The target was a DUF402 domain-containing protein from Brachyspira. Its binding site ran along the strand that closes the chain shown here, and took in the preceding loop and helix and some neighboring strands and loops.

Target sequence: MNSDEKLEVGHIFTWDNFPYPSFGEIKKRWFIYLGDDGFYGIYVYITTATTNMNRKNEDSIFFKKGEYSFESDCIVNILEDFFSKKLTKDDLKKHSKDITIKDKLHENKIKEIYNKILKSRTINIKDKISI

The starting design was a minibinder of 92 residues: MRVEDMNREELRQELIKIFKEQGPDQLISILDELDEEKLRKLLTFLKRQVEERRQGNDDLPYLVRIKLPGPKKTVYIIIGPSGAVHIKYLSQ

The predicted pose of the binder on its target:
């Protein structure tokens, strides 16, 4: 990722040799940027797009190969959000050479993801409300 | 004073206090678009979350969805453990 590039909500990006072996095999992984704590905050919130269809559930969002530059059929799986609470802006900066922005979701798809987060019982978030 | 006993301006002022403590500036204009019932629901939710964080019980974010009146705007607010607030306006 170039020094003048910045991840924004809805960005689809790859992370070569994703460095957290507790998540499994160290490999290129696909993510969607869901947000951050704002200008003064330190945390970022991302979710994984996986080709592992055994992880499909009622809350999965399916993407077909070629949609948004995805290279295979994949799903966004809310359970993959375990990394979002542990990652910081500095983690992204330290690994920026391994991160590549691929595309950006349309607003309707971002809304769909946030609405699934609101309804999900499996996502790792403190609390949530719709007003 | 109990949240159920506050009028709209009292609810608004309490929410401003919370937002200033947690990264305040982005959300104040949204409060002007909410009626008393929505302000009360939001304040009740946030007071509980502020209390739980004061007790040191978590480092996870909160997510708030607000359906604004009029031409169907939706606001998603992420309130992180550092007190910062991220706002995303999404049209229908």
């Amino acid at each position: 990722m170039n020094s003048d590039e910045k991840l924004e909500v809805g960005h689809i990006f790859t992370w070569d040799n994703f460095p957290y072996p507790s998540f499994g095999e160290i490999k290129k992984r696909w993510f969607i940027y869901l947000g951050d704590d704002g200008f003064y905050g330190i945390y970022v919130y991302i979710t994984t797009a996986t080709t592992n269809m055994n992880r499909k559930n009622e809350d999965s969002i399916f993407f077909k190969k070629g949609e948004y530059s995805f290279e295979s059929d994949c799903i966004v799986n809310i359970l993959e959000d375990f990394f979002s609470k542990k990652l910081t802006k500095d983690d992204l900066k330290k690994h920026s050479k391994d991160i590549t922005i691929k595309d950006k979701l349309h607003e309707n798809k971002i809304k769909e993801i946030y609405n699934k987060i609101l309804k999900s019982r499996t996502i790792n978030i403190k609390d949530k409300i719709s007003i | 004073m109990r949240v159920e006993d506050m009028n709209r301006e009292e609810l608004r002022q309490e929410l401003i206090k919370i937002f200033k403590e947690q990264g305040p500036d982005q959300l104040i204009s949204i409060l002007d678009e909410l009626d008393e019932e929505k302000l009360r629901k939001l304040l009740t939710f946030l007071k509980r979350q502020v209390e739980e964080r004061r007790q040191g019980n978590d480092d996870l974010p909160y997510l708030v969805r607000i359906k604004l009146p009029g031409p169907k705007k939706t606001v998603y607010i992420i309130i992180g453990p550092s007190g910062a607030v991220h706002i995303k306006y999404l049209s229908q």

In the starting complex, the binder's first strand paired with the target backbone from Asp127 to Ile131, with the binder's third helix lying against the same segment. Its second and third strands reached toward target Val9, Asp37, Tyr45 and Tyr114. Every structure and binding outcome described here was computed, and none was measured. Each candidate was compared with the parent sequence, the best design up to that point, and a mutation was carried forward only if it improved on that parent.

Predicted binding moved downward after L63K. Leu63, in the binder's first strand, had rested against target Ile117 and Leu118 while its backbone hydrogen-bonded to Asp127 and Ile129. The lysine variant could not be placed reliably on the target, so its contacts were uncertain, but a charge would plausibly be costly in such nonpolar surroundings.

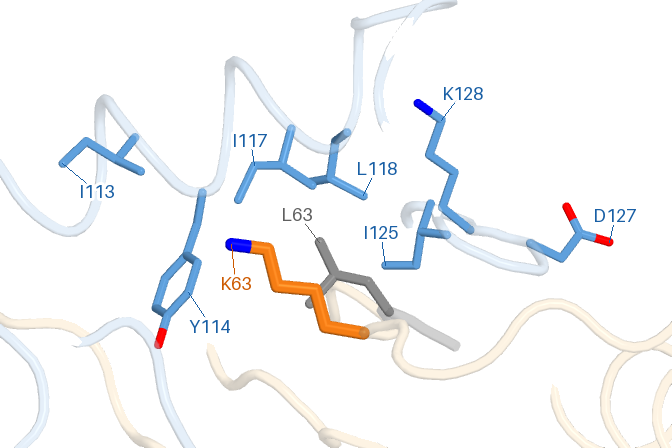
L63K overlaid on the parent's pose near target Ile117 and Leu118, with the old side chain gray, the new one orange and target residues blue. In every panel, a dashed line is a polar contact in that particular model; some don't hold up in repeat predictions, and the text doesn't count them.

The R65H variant greatly improved predicted binding and became the parent sequence. Histidine retained this first-strand position's contact with target Leu118, its hydrogen bond to Ser130 and its backbone pairing with Ile129 and Ile131. Arginine's hydrogen bond to target Asn115 disappeared, while binder Ile66 came against target Ile131. The compact ring may have let the paired strands settle together more closely.

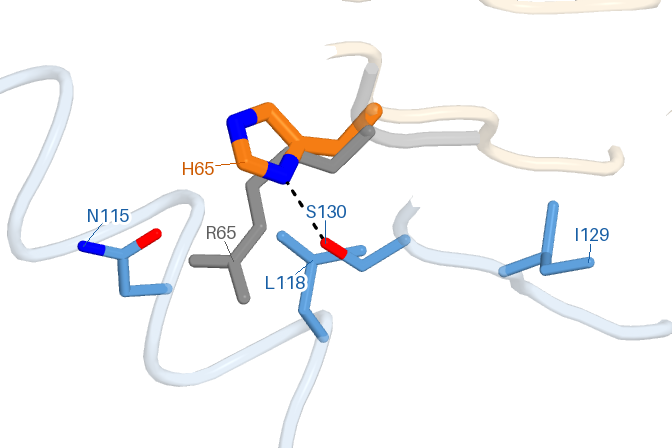
R65H beside target Asn115, Leu118 and Ser130.

Y62Q gave a far worse binder in the prediction. Glutamine touched target Lys126 and Asp127 from the first strand, just as tyrosine had, and binder Ile78 gained contact with target Tyr114. The contacts therefore did not explain the loss, although a broad aromatic face may have covered this spot better than a flexible amide.

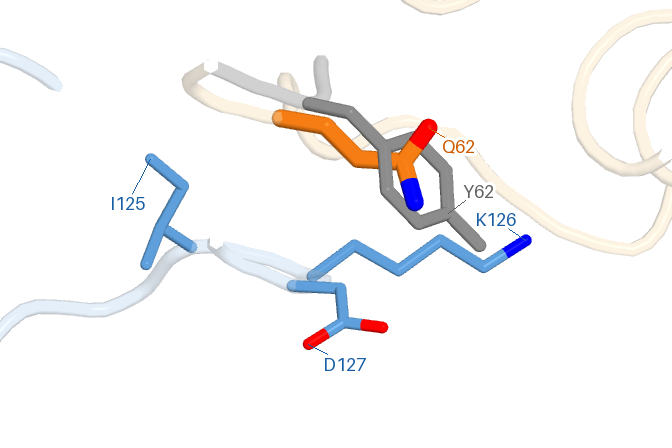
Y62Q beside target Lys126 and Asp127.

In mutant L60R, modelled binding was enhanced, and the mutation joined R65H in the parent sequence. Leucine, in the loop before the binder's first strand, had lain against target Asn124, Ile125 and Lys126. Arginine kept these partners, reached Phe83, and hydrogen-bonded to Asn124 and the backbone of Ile125. Its long stem and hydrogen-donating tip apparently suited this polar target loop.

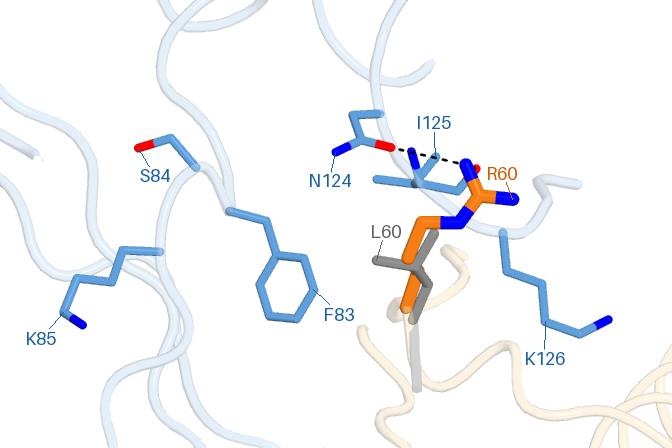
L60R with target Phe83, Asn124, Ile125 and Lys126.

The F45V change hurt predicted binding severely. From the binder's third helix, Phe45 had spanned target Asp127, Lys128 and Ile129, whereas valine reached only Ile129. Binder Gln49 also lost its hydrogen bonds to target Lys126 and Asp127. Contacts gained elsewhere did not compensate, suggesting that the large ring helped seat the helix.

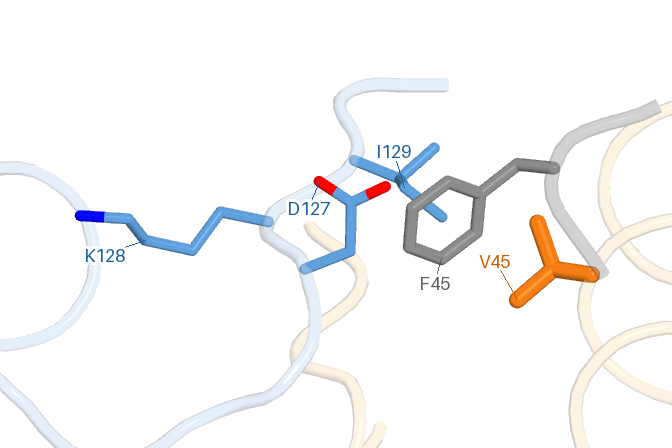
F45V opposite target Asp127, Lys128 and Ile129.

The G80H form was predicted to perform far worse than the parent sequence. Gly80, in the binder's second strand, had only grazed target Asp37 and Tyr45. Histidine reached target Phe83, but binder Asp59 lost its salt bridge to target Lys86, and binder Arg60 its bond to the target backbone. The added bulk probably disturbed the loop carrying them.

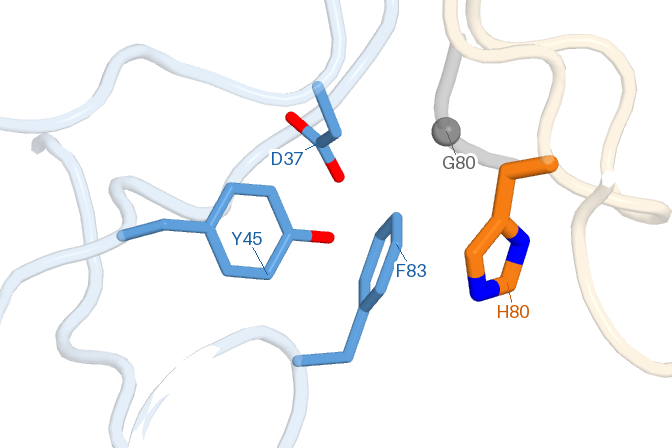
G80H among target Asp37, Tyr45 and Phe83.

Computed binding after L63V fell steeply. Valine preserved the backbone pairing and the contact with target Leu118, but exchanged Ile117 for Ile125 and Lys128, and the binder shifted on the target. Taken with the lysine result, this suggested that the position needed both the nonpolar character of leucine and its reach.

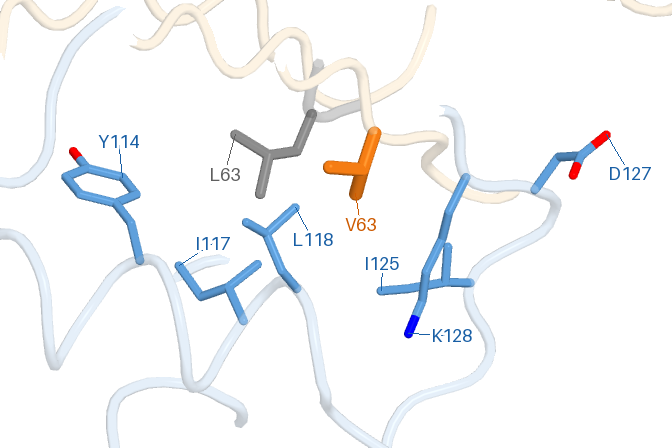
L63V with target Ile117, Leu118, Ile125 and Lys128.

The R53S variant reduced predicted binding. Arginine and serine alike made only marginal contact with target Lys126 from the binder's third helix. Nearby, binder Gln49 no longer rested on target Asp127, although other contacts formed. These changes offered no clear explanation; serine's lower tendency to form helices may have contributed.

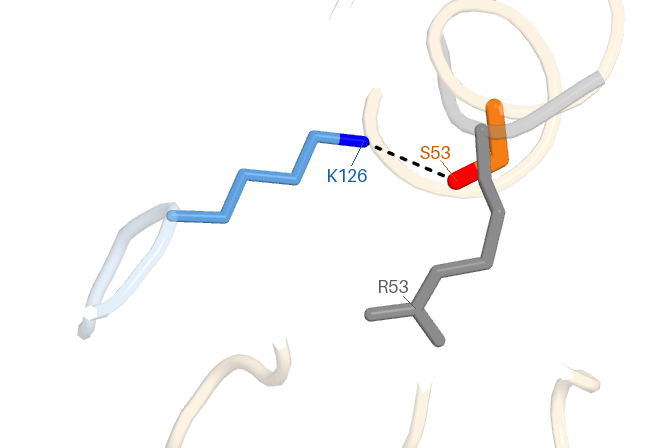
R53S near target Lys126.

L90V yielded a worse binder by the computed comparison. In the parent, this third-strand leucine had merely brushed target Glu107 and Lys111, and valine actually made fuller contact with both. The contacts thus left the decline unexplained.

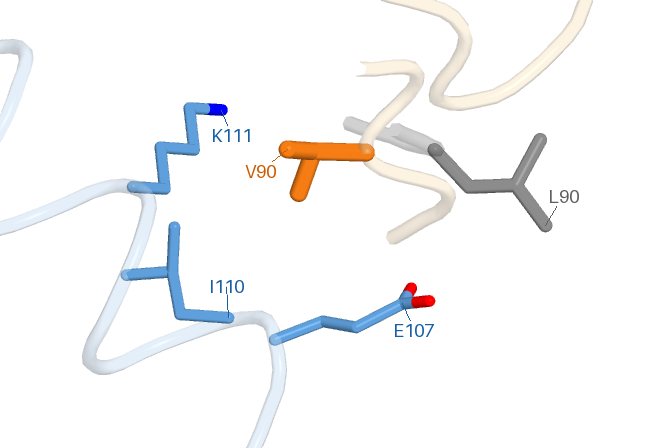
L90V near target Glu107, Ile110 and Lys111, with the parent overlaid on the new pose.

For mutant H65Y, predicted binding was greatly diminished. Tyrosine maintained the strand pairing and still touched target Leu118, but gave up histidine's packing and hydrogen bond with Ser130. Binder Tyr76 also lost its hydrogen bond to target Asn115. Since arginine too had fared much worse despite bonding to Ser130, the compact size of histidine probably mattered along with its polarity.

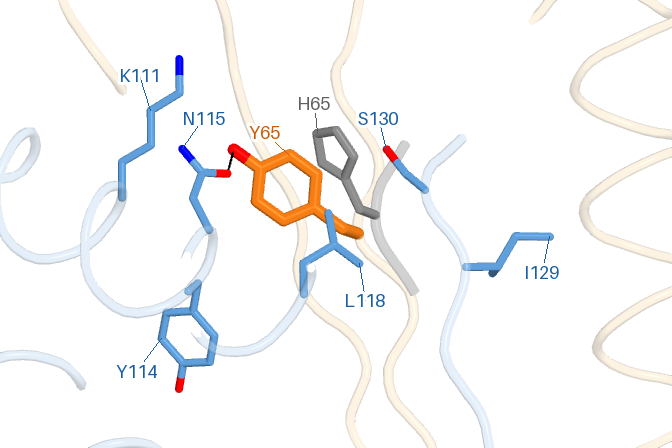
H65Y beside target Asn115, Leu118 and Ser130.

The R60S change was very damaging to modelled binding. Serine touched only target Lys126, forfeiting the binder arginine's contacts with Phe83, Asn124 and Ile125, hydrogen bonds included. Although serine can donate a hydrogen bond, it was presumably too short to bridge the binder and target loops.

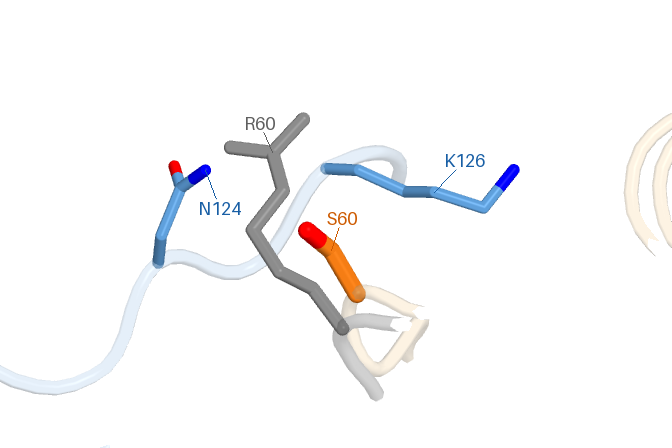
R60S near target Asn124 and Lys126, with the parent overlaid on the new pose.

Against the target, the S82P form was expected to perform much worse than the parent sequence. Ser82, in the turn between the binder's second and third strands, had hydrogen-bonded to target Asp37. Proline, which has neither a hydroxyl nor a backbone NH to offer a carboxylate, made no lasting contact. Binder residues Asp59 to Pro61 also lost interactions, so its rigid ring may have had effects beyond the turn.

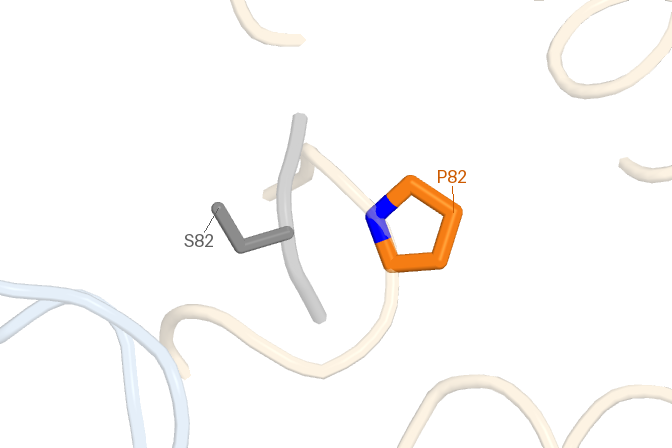
S82P with the parent overlaid on the new pose and no target residue near enough to draw.

After I66Y, predicted binding dropped sharply. Both side chains lay against target Ile131 from the binder's first strand, and binder Ile78 gained contact with target Phe82, so no missing interaction accounted for the result. The larger, more polar tyrosine may simply have fitted less well than a branched aliphatic group.

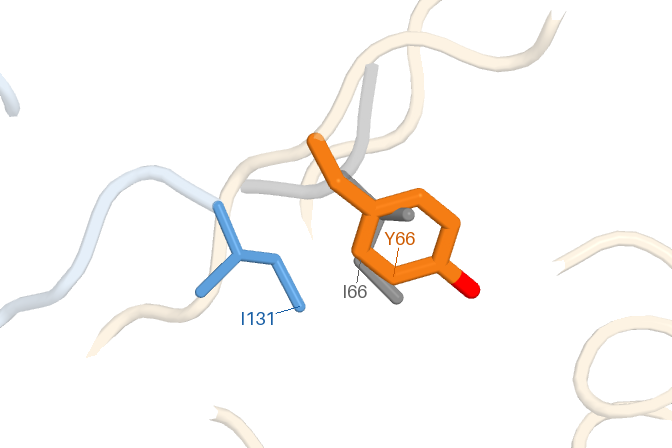
I66Y beside target Ile131.

The K88E variant improved modelled binding, and the mutation entered the parent sequence alongside L60R and R65H. By this stage Lys88, in the binder's third strand, had no persistent partner. Glutamate lay against target Val9, binder Val85 paired with the backbone of target Asp37, and binder His86 and Ser91 gained hydrogen bonds to target Asp36 and Glu107, respectively. With no new salt bridge, the benefit seemed to come from better seating of the whole strand.

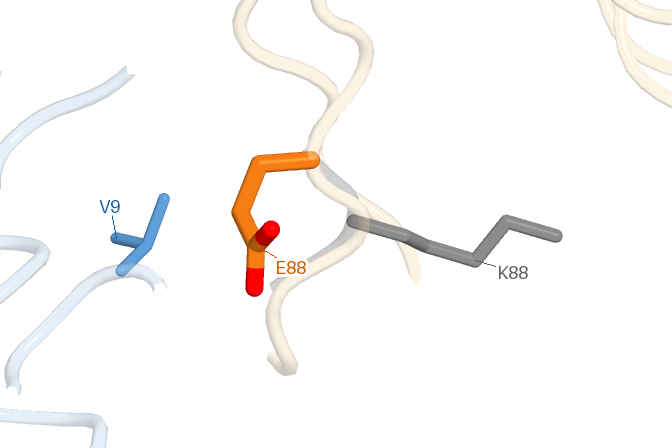
K88E beside target Val9.

Q49M produced a weaker predicted binder. From the third helix, Gln49 had hydrogen-bonded to target Lys126 and Asp127; methionine, similar in size but lacking the amide, found no stable contact. The salt bridge between binder Glu52 and target Lys126 also disappeared, suggesting that glutamine supported a wider polar network.

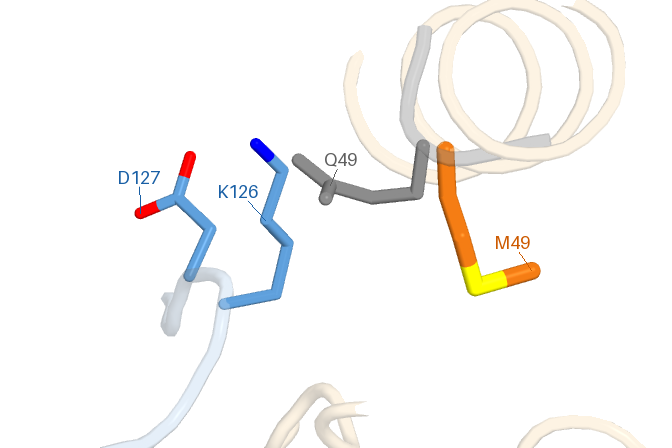
Q49M opposite target Lys126 and Asp127.

When mutant F45V was made again, now with Glu88 present, computed binding was greatly diminished. Valine once more kept target Ile129 but lost Asp127 and Lys128, and binder Gln49 again lost its hydrogen bonds. The improvement in the third strand evidently did not relieve the need for a large side chain on the helix.

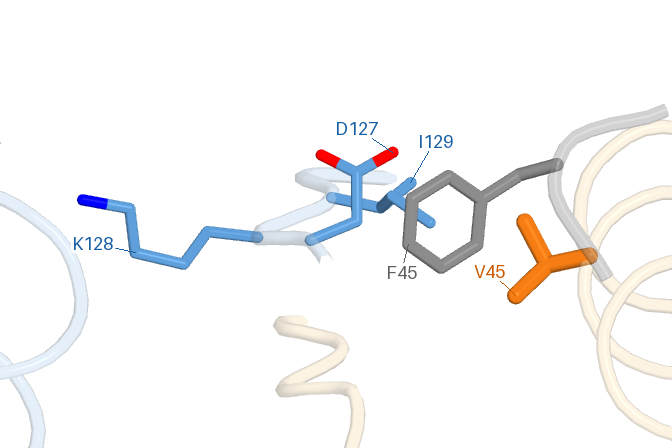
F45V with target Asp127, Lys128 and Ile129.

The R60D change hurt predicted binding badly. Aspartate still touched target Asn124 and Lys126 but lost Ile125 and arginine's hydrogen bonds, and neighboring binder Asp59 parted from target Lys86. Like leucine and serine, aspartate could not donate a hydrogen bond at long reach, which was the likeliest advantage of arginine here.

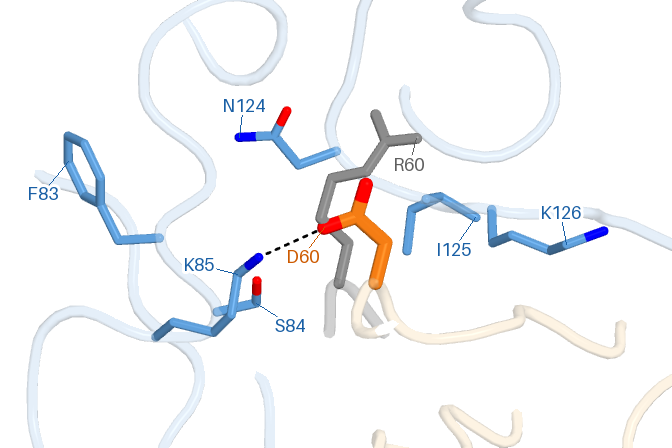
R60D near target Asn124, Ile125 and Lys126.

The I66D form performed far below the parent sequence in the prediction. Aspartate scarcely met target Ile131, against which isoleucine had rested, and adjacent binder Lys67 lost its backbone hydrogen bond to that residue. A charge facing this nonpolar partner probably loosened the end of the strand pairing. Together with the tyrosine result, this pointed to a preference for an aliphatic side chain of moderate size.

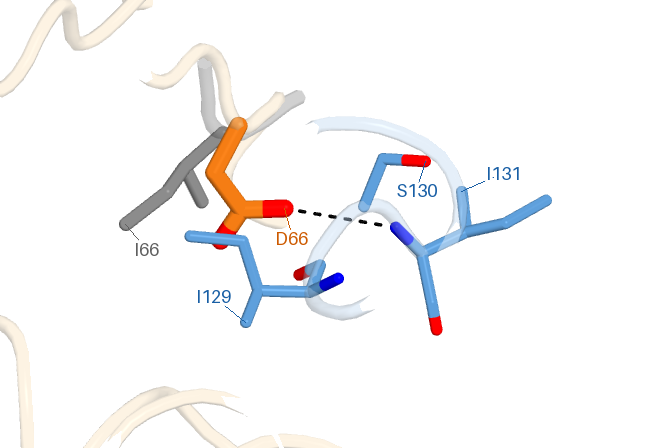
I66D near target Ile129, Ser130 and Ile131.

After P61D, modelled binding moved steeply downward. Pro61, just before the binder's first strand, had nestled against target Tyr45 and Phe83. Aspartate kept Phe83 and the backbone bond to target Lys126, but lost Tyr45. It formed a salt bridge with target Lys86 while binder Asp59 lost its own, so proline's packing and rigidity were probably surrendered for little electrostatic gain.

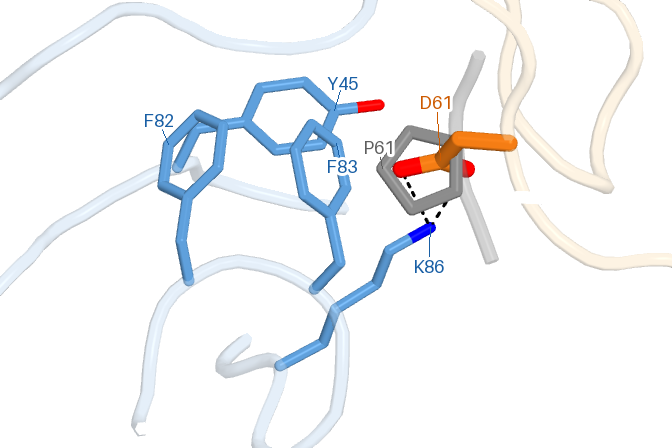
P61D among target Tyr45, Phe83 and Lys86.

The best design overall carried L60R+R65H+K88E. It was predicted to bind far better than the starting design, and its interface was modelled with confidence.

Final sequence: MRVEDMNREELRQELIKIFKEQGPDQLISILDELDEEKLRKLLTFLKRQVEERRQGNDDRPYLVHIKLPGPKKTVYIIIGPSGAVHIEYLSQ

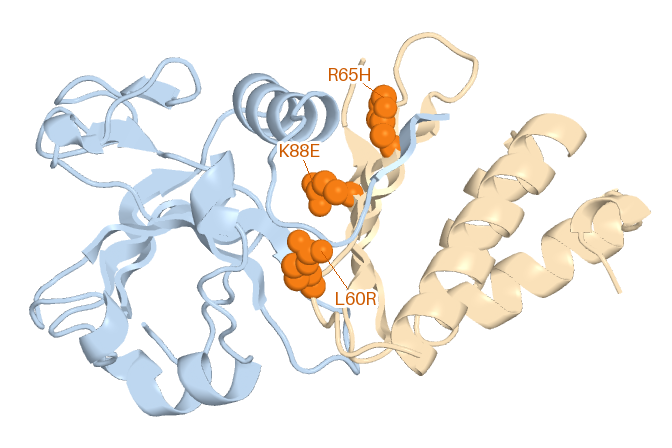
The whole final complex, with the target pale blue, the binder pale orange and the side chains of L60R+R65H+K88E as orange spheres.

Against this target, the predictions favored a binder strand paired with the target backbone from Lys126 to Ile131 and carrying closely fitted side chains. Binder Leu63 supplied nonpolar reach toward target Ile117 and Leu118, His65 a compact polar ring beside target Ser130, and Ile66 an aliphatic partner for target Ile131. Leading into them, the preferred binder residues were a long hydrogen-bond donor, Arg60, toward target Asn124 and Ile125, a rigid Pro61 against target Tyr45 and Phe83, and an aromatic Tyr62 over target Lys126 and Asp127.

On the binder's helix, the predictions favored the large ring of Phe45 and the amide of Gln49. Toward target Asp37 they favored a minimal Gly80 and a hydrogen-bonding Ser82 in the binder, and beside target Val9 glutamate over lysine at binder position 88. Binder Arg53 and Leu90 were also better retained, for unclear reasons. The changes to avoid were charges at the nonpolar binder positions 61, 63 and 66, shorter side chains at 45, 60 and 63, tyrosine at 65 or 66, bulk at 80, and loss of the ring at 62 or of hydrogen bonding at 49 and 82.